# Recognition of a UspA domain by a nanobody

The target was a UspA domain-containing protein from unclassified Candidatus Bathyarchaeota: MYLDRSVFLRSNILIAIDGSEIGWKALNWAFKFAKSMGSDIVIIHVAPPGFTIKQVVNATCEAPISIVPEPPECVKERILKVLEVLEEARRRAEEVGLKVDFVLRHGDPSREIVKETSKGYSLVIIGHRGFSKHRFGLGSIAEKIVREAQCSVFVVK

The starting binder was a nanobody (VHH) of 125 residues: QVQLVETGGGLVQAGGSLRLSCAASGRGSNKFPRAWFRQAPGTEREFVALINPDGNANYADSVKGRFVISRDNDKNMAYLQMNSLKSEDTAIYYCGAINMNIDSDGNTARIKMYWGQGTQVTVSS

The site combined an exposed strand with neighbouring helices. In the binder's CDR3 loop, A109 and I111 formed backbone hydrogen bonds with L104 and F102 of the target strand. Framework residues F37, R45, F47 and W115 lay against the target helix bearing L80, E84 and E87, while parts of all three CDRs met a patch around target V57 and T60.

Residues are numbered sequentially along each chain, not by an antibody scheme. All structures and changes in binding came from computation, not experiment. Each trial edited the best binder so far, called the incumbent, and was judged against it.

## Trial 1: P to D at position 33, A to T at 109, R to H at 110

These edits, one in CDR1 and two in CDR3, were together predicted to be neutral and were not kept. The pose shifted, and position 33 left target T60. Position 109 lost its packing against target I53 but retained its backbone bond. R110 had formed a salt bridge with target E116 while lying near the positive target R105, whereas H110 only grazed the strand. Lost attraction and relieved repulsion may have cancelled.

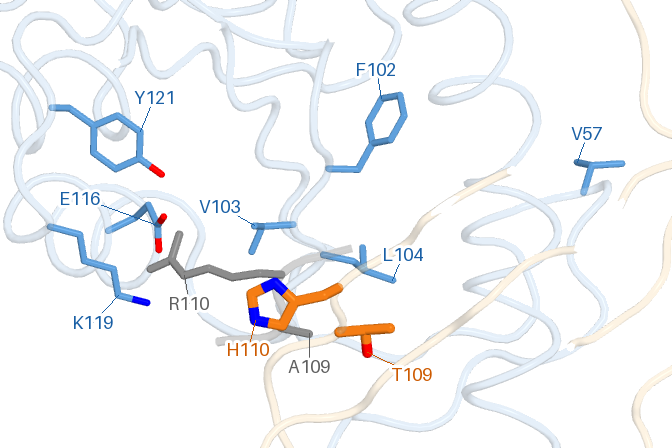
A to T at position 109 and R to H at 110 near target V103, L104 and E116, with old side chains gray, new ones orange and target residues blue. Dashes in these pictures mark polar contacts in a single prediction; the discussion ignores those that don't recur across predictions.

## Trial 2: P to D at position 33

Made alone, the CDR1 edit was also predicted to be neutral, so the starting design remained the incumbent. Proline had rested against target T60, while aspartate just brushed target V57. The proline contact apparently contributed little.

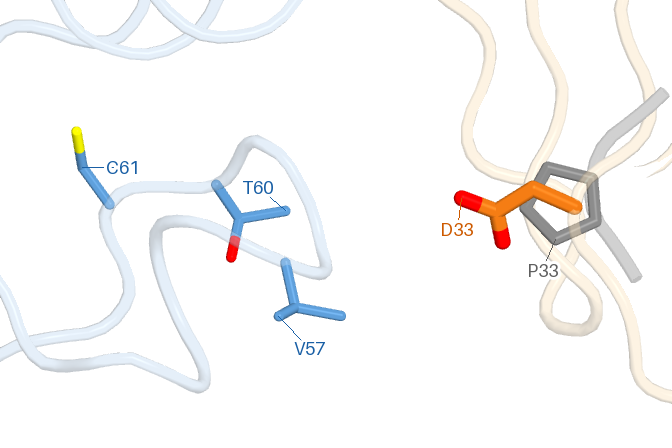
P to D at position 33, beside target V57, T60 and C61.

## Trial 3: I to L at position 102, D to E at 103, A to T at 109

This CDR3 combination was predicted to be beneficial, and all three edits were carried forward. Binder D103 had lacked a steady partner, but E103 formed a salt bridge with target K119. Binder L102 gave up isoleucine's contact with target V57, and T109 kept the backbone bond while losing target I53. Glutamate's extra methylene plausibly brought its charge within reach of the lysine, although no variant isolated that edit.

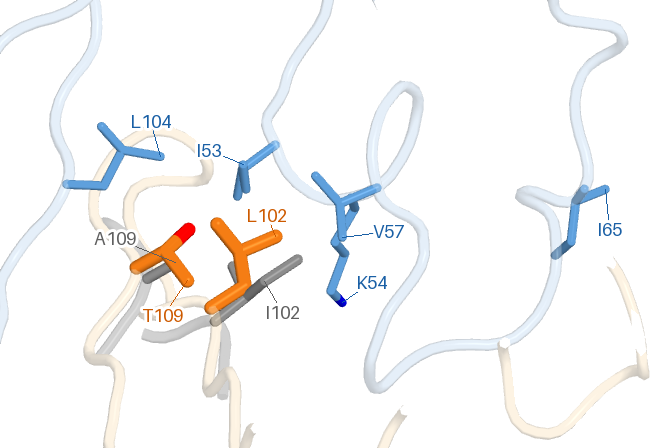
A to T at position 109 and I to L at 102, with target I53, V57 and L104.

## Trial 4: N to L at position 107

Leucine at this CDR3 position was predicted to be deleterious and was discarded. Asparagine had lain against target H106 and hydrogen-bonded to its backbone and to target E112. Leucine, similar in size but without a polar side chain, only skimmed target L104 to H106. The pocket probably needed the amide's hydrogen bonds more than its bulk.

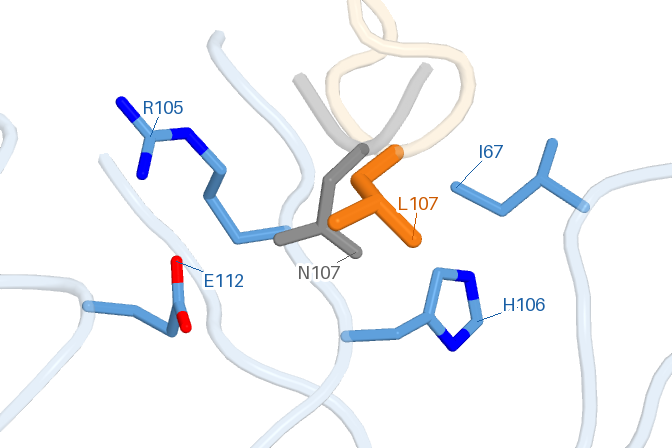
N to L at position 107, near target R105, H106 and E112.

## Trial 5: N to D at position 99

This CDR3 edit was predicted to be deleterious, and the incumbent stood. Neither residue touched the target steadily, yet the pose shifted and binder R110 moved away from target R105. Direct contacts did not explain the result.

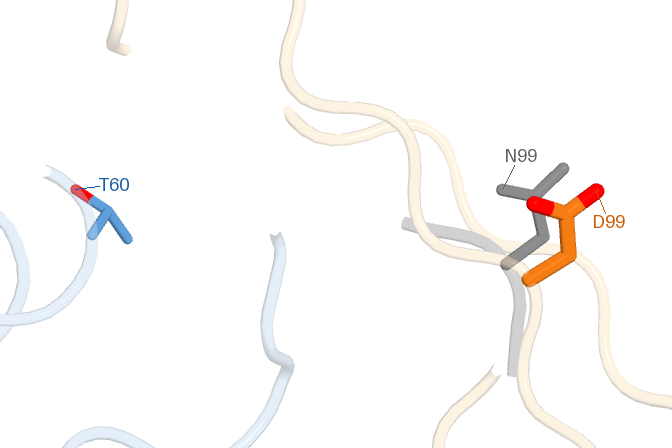
N to D at position 99, with target T60.

## Trial 6: M to G at position 100, L to W at 102, I to Y at 111

A strongly deleterious effect was predicted for these CDR3 edits, which were dropped. Both new aromatic residues found partners: W102 met target I53 and V57, and Y111 met target L86 and F102 with its backbone bond intact. However, glycine lost methionine's contact with target T60, the pose moved, and binder K64 lost its salt bridge to target E73. A more flexible loop, added bulk or both may have unsettled the fit.

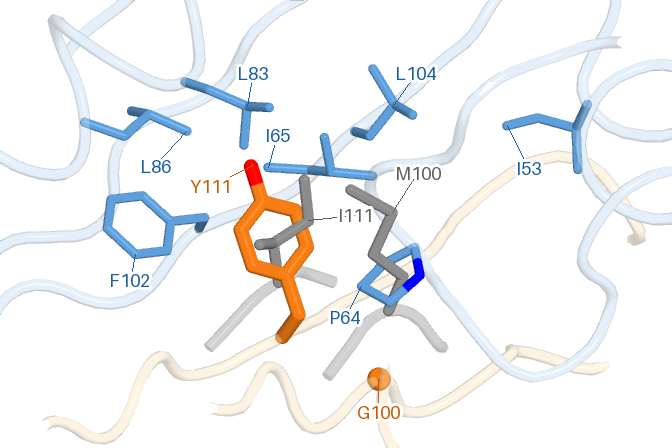
I to Y at position 111 and M to G at 100, among target I53, L83, L86 and F102.

## Trial 7: D to S at position 105, K to P at 112

This CDR3 pair was predicted to be strongly deleterious and was rejected. In the incumbent, D105 had no steady contact and K112 leaned on target D101. The variant could not be placed reliably, so its contacts were unknown. Proline restricts the backbone and lacks an amide hydrogen, and it may have disrupted strand pairing at the adjacent binder I111, though the serine could also have contributed.

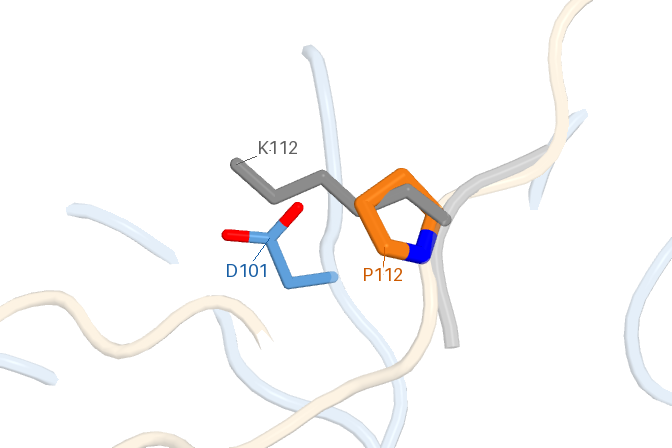
K to P at position 112 near target D101, with the variant superimposed on the incumbent's pose.

## Trial 8: M to A at position 100, N to Y at 107

Together these CDR3 edits were predicted to be deleterious, and neither was kept. Alanine lost the contact with target T60. Tyrosine lay against target R105 and K115, giving up asparagine's hydrogen bonds. In the shifted pose, binder D105 paired with target K119, and binder R110 switched from target E116 to D101. The new salt bridges seemingly failed to repay the losses.

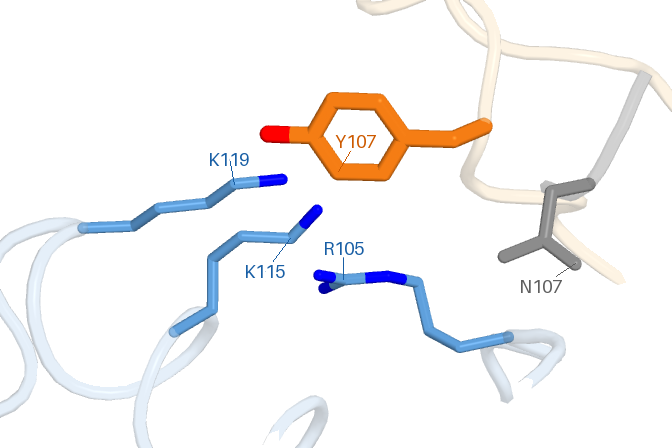
N to Y at position 107 near target R105, K115 and K119, with the old binder superimposed on the new pose.

## Trial 9: T to S at position 108, R to K at 110

These conservative CDR3 edits were predicted to be deleterious, leaving the incumbent in place. Serine stayed against target R105 and added a hydrogen bond to target K119, and binder D105 gained salt bridges to both. Lysine lost arginine's contacts with target V103 and E116 and scarcely reached target F102. Keeping a positive charge without its acidic partner may have been costly, but the edits were not separated.

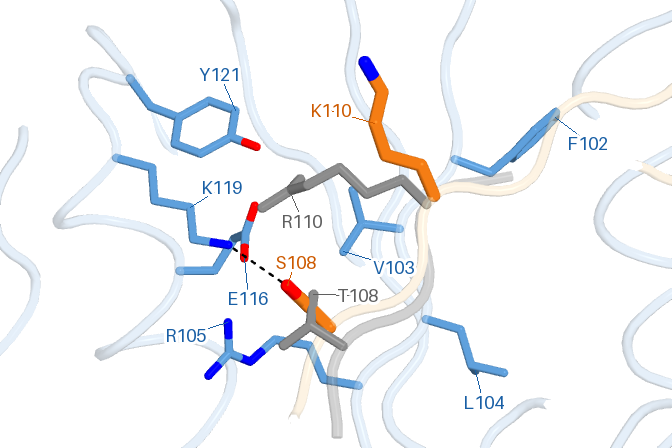
R to K at position 110 and T to S at 108, with target V103, R105, E116 and K119.

## Trial 10: M to H at position 100, M to I at 113

Replacing both CDR3 methionines was predicted to be strongly deleterious, so both were retained. M113 had nestled among target L83, L86, E87 and F102, whereas isoleucine only grazed target L83 and R90. H100 met target V57 instead of T60. Binder L102 gained contact with target I53, but K64 lost its salt bridge. A shorter, branched side chain probably could not fill methionine's largely hydrophobic niche at 113, although histidine may have shared the blame.

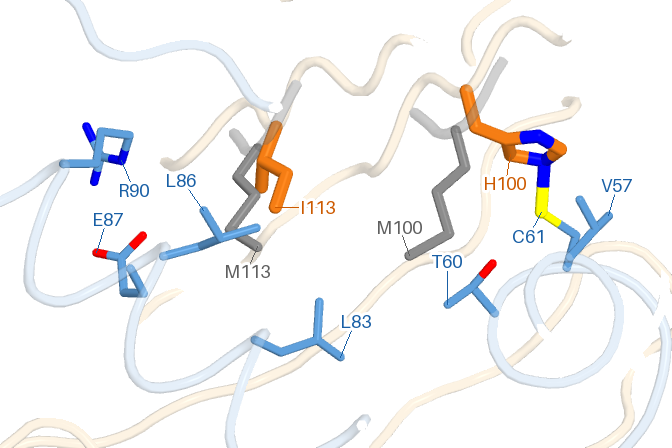
M to I at position 113 and M to H at 100, with target V57, T60, L83, L86 and E87.

## Trial 11: M to A at position 100, N to D at 107, M to I at 113

The prediction for this CDR3 set was deleterious, and it was set aside. The pose shifted, leaving A100 and I113 without steady contacts. D107 lost the hydrogen bonds to target H106 and E112, as might be expected when a donor amide becomes a carboxylate facing a glutamate. Salt bridges from binder D105 to target R105 and K119 appeared again, evidently without compensating.

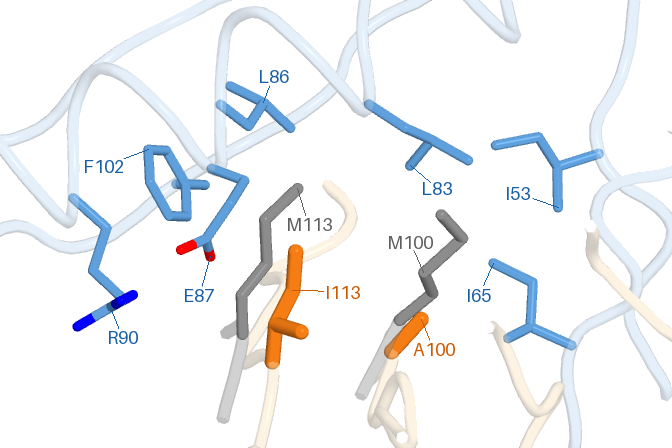
M to A at position 100 and M to I at 113, among target I53, L83, L86 and F102.

## Trial 12: N to T at position 107, I to S at 111

These CDR3 edits were predicted to be strongly deleterious and went no further. N107 had bonded to target H106 and E112, and I111 to the backbone of target F102, but no dependable pose emerged for the variant. Threonine is shorter than asparagine, and serine favors strands less than isoleucine, so both ends of the paired segment may have loosened.

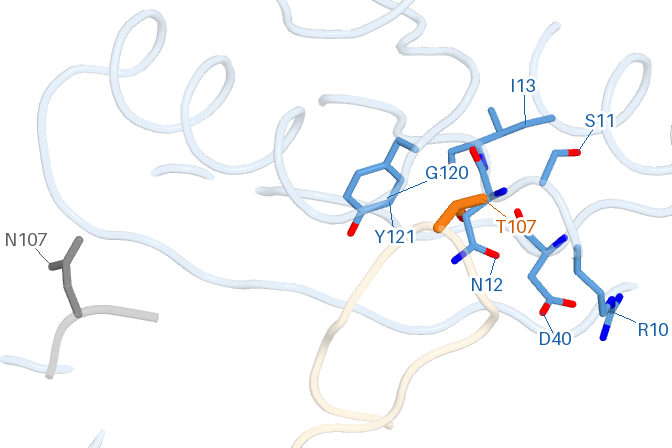
N to T at position 107, with the variant superimposed on the incumbent's pose and target R10, S11, N12 and Y121 drawn.

## Trial 13: D to E at position 54, N to Y at 107, I to L at 111

One CDR2 edit and two in CDR3 were jointly predicted to be deleterious, and none was adopted. E54 brushed target N58, while L111 kept its backbone bond and packed against target F102 and L104. Y107 again traded hydrogen bonds for contact with target R105 and K115. The pose shifted and binder K64 lost target E73. In light of trial 4, removing the asparagine was the likeliest cause.

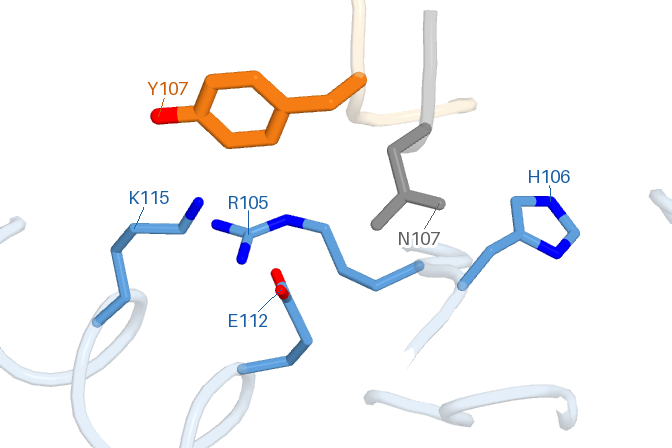
N to Y at position 107, beside target R105, H106, E112 and K115.

## Trial 14: K to R at position 31, P to D at 33

The two CDR1 edits were predicted to be beneficial and entered the incumbent. Position 31 had no steady contact before or after, and D33 exchanged packing on target T60 for a light touch on V57. The gains appeared in CDR2, where L50 settled against target V57, and N52 and N56 hydrogen-bonded to target N58. The effect therefore seemed indirect. Since aspartate alone had been neutral in trial 2, the benefit may have depended on the arginine or on the edits kept in between.

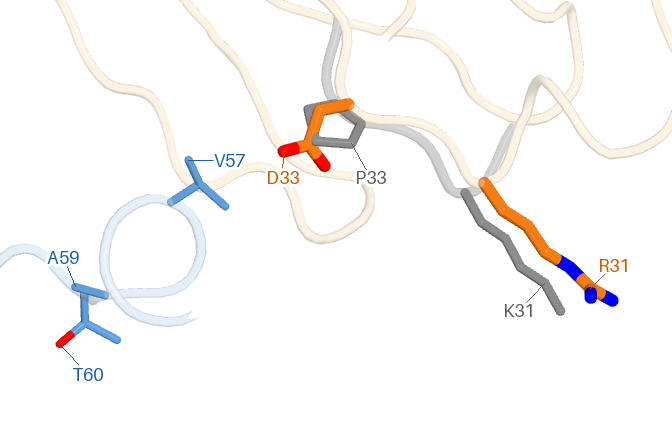
P to D at position 33 and K to R at 31, near target V57, A59 and T60.

## Trial 15: L to I at position 50, T to W at 109

This pairing of CDR2 and CDR3 edits was predicted to be deleterious and was not retained. Isoleucine preserved the contact with target V57. Tryptophan kept the backbone bond but lay against target K54 instead of I53, which threonine touched in this incumbent. Binder D33 gained a salt bridge to target K54, while M100 lost its backbone hydrogen bond to that residue and its packing on target V57. The large indole may have crowded the methionine out.

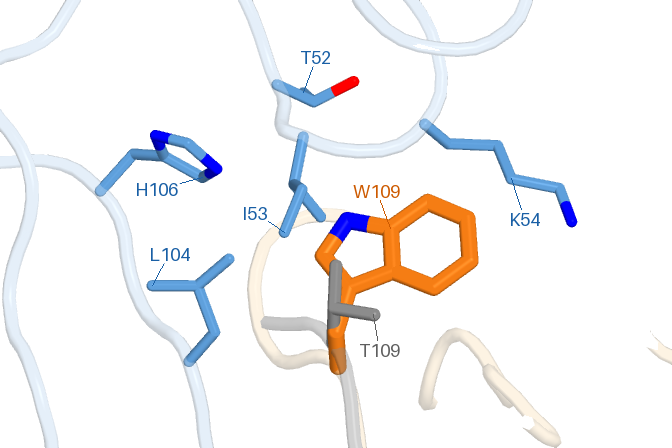
T to W at position 109, with target I53, K54 and L104.

## Trial 16: N to D at position 99

Repeated on the newer incumbent, this edit was predicted to be neutral, and asparagine stayed. Position 99 again had no steady partner, and elsewhere binder D61 drew near the similarly charged target E73. The contacts did not account for the difference from trial 5.

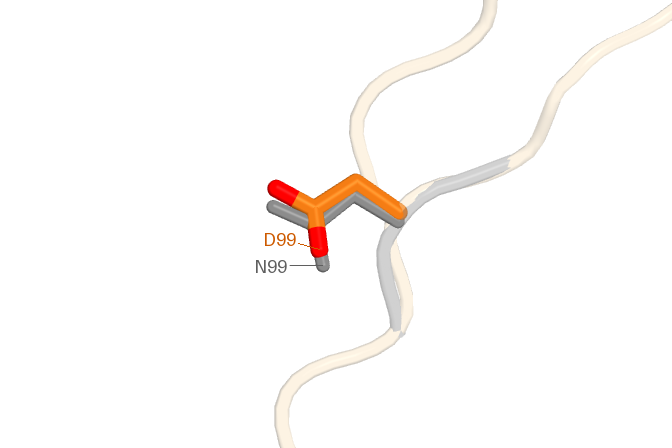
N to D at position 99, with no target residue near enough to be drawn.

## Trial 17: R to H at position 110

On its own, this CDR3 edit was predicted to be beneficial and was kept. Arginine had packed against target V103 and paired with E116, but had also held its charge near target R105 and K119. Histidine only grazed target F102 and V103, and binder K112 and M113 shed some packing. Because histidine is mostly uncharged, relief of repulsion may have outweighed these losses, a relief that lysine in trial 9 could not fully offer. Context apparently mattered, since the same edit had been part of the neutral set in trial 1.

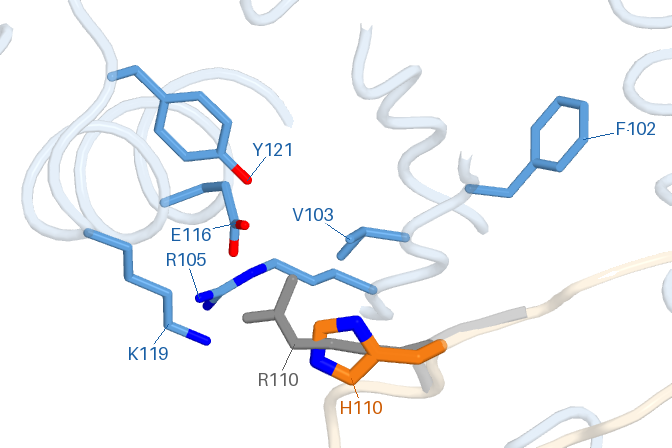
R to H at position 110, among target V103, R105, E116 and K119.

## The final design

The best design overall was the product of trial 17: QVQLVETGGGLVQAGGSLRLSCAASGRGSNRFDRAWFRQAPGTEREFVALINPDGNANYADSVKGRFVISRDNDKNMAYLQMNSLKSEDTAIYYCGAINMNLESDGNTTHIKMYWGQGTQVTVSS

It differed from the start by R31, D33, L102, E103, T109 and H110. Together these edits were predicted to be strongly beneficial, and the interface was modelled with confidence.

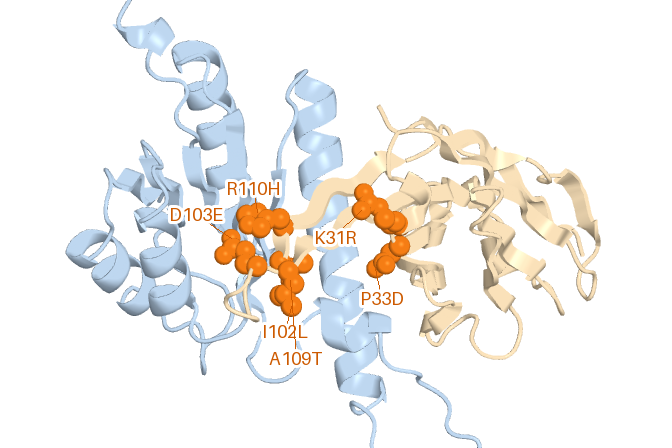
The final complex, with the target pale blue, the binder pale orange and side chains that differ from the start as orange spheres.

## What the target asked of a binder

The predictions favored a CDR3 that paired with the target strand through the backbones of positions 109 and 111, flanked by asparagine at 107 for target H106 and E112 and lysine at 112 for target D101. They also favored flexible, hydrophobic methionines at 100, against target I53, V57 and L83, and at 113, against target L86 and F102. Every variant lacking N107, M100 or M113 fared worse, though only N107 was tested alone.

Near target R105 and K119, the preferred binder had glutamate at 103 and a largely uncharged histidine at 110. CDR2 supplied L50 for target V57 and asparagines at 52 and 56 for target N58. Aromatic F37, F47 and W115 covered the target helix, and R45 paired with target E87, but these framework residues were never varied.

The predictions disfavored combinations that put glycine at 100, proline at 112, serine at 111 or large aromatic rings at 107, 109 or 111. New contacts generally did not pay when they came at the expense of the asparagine's hydrogen bonds or the methionines' packing.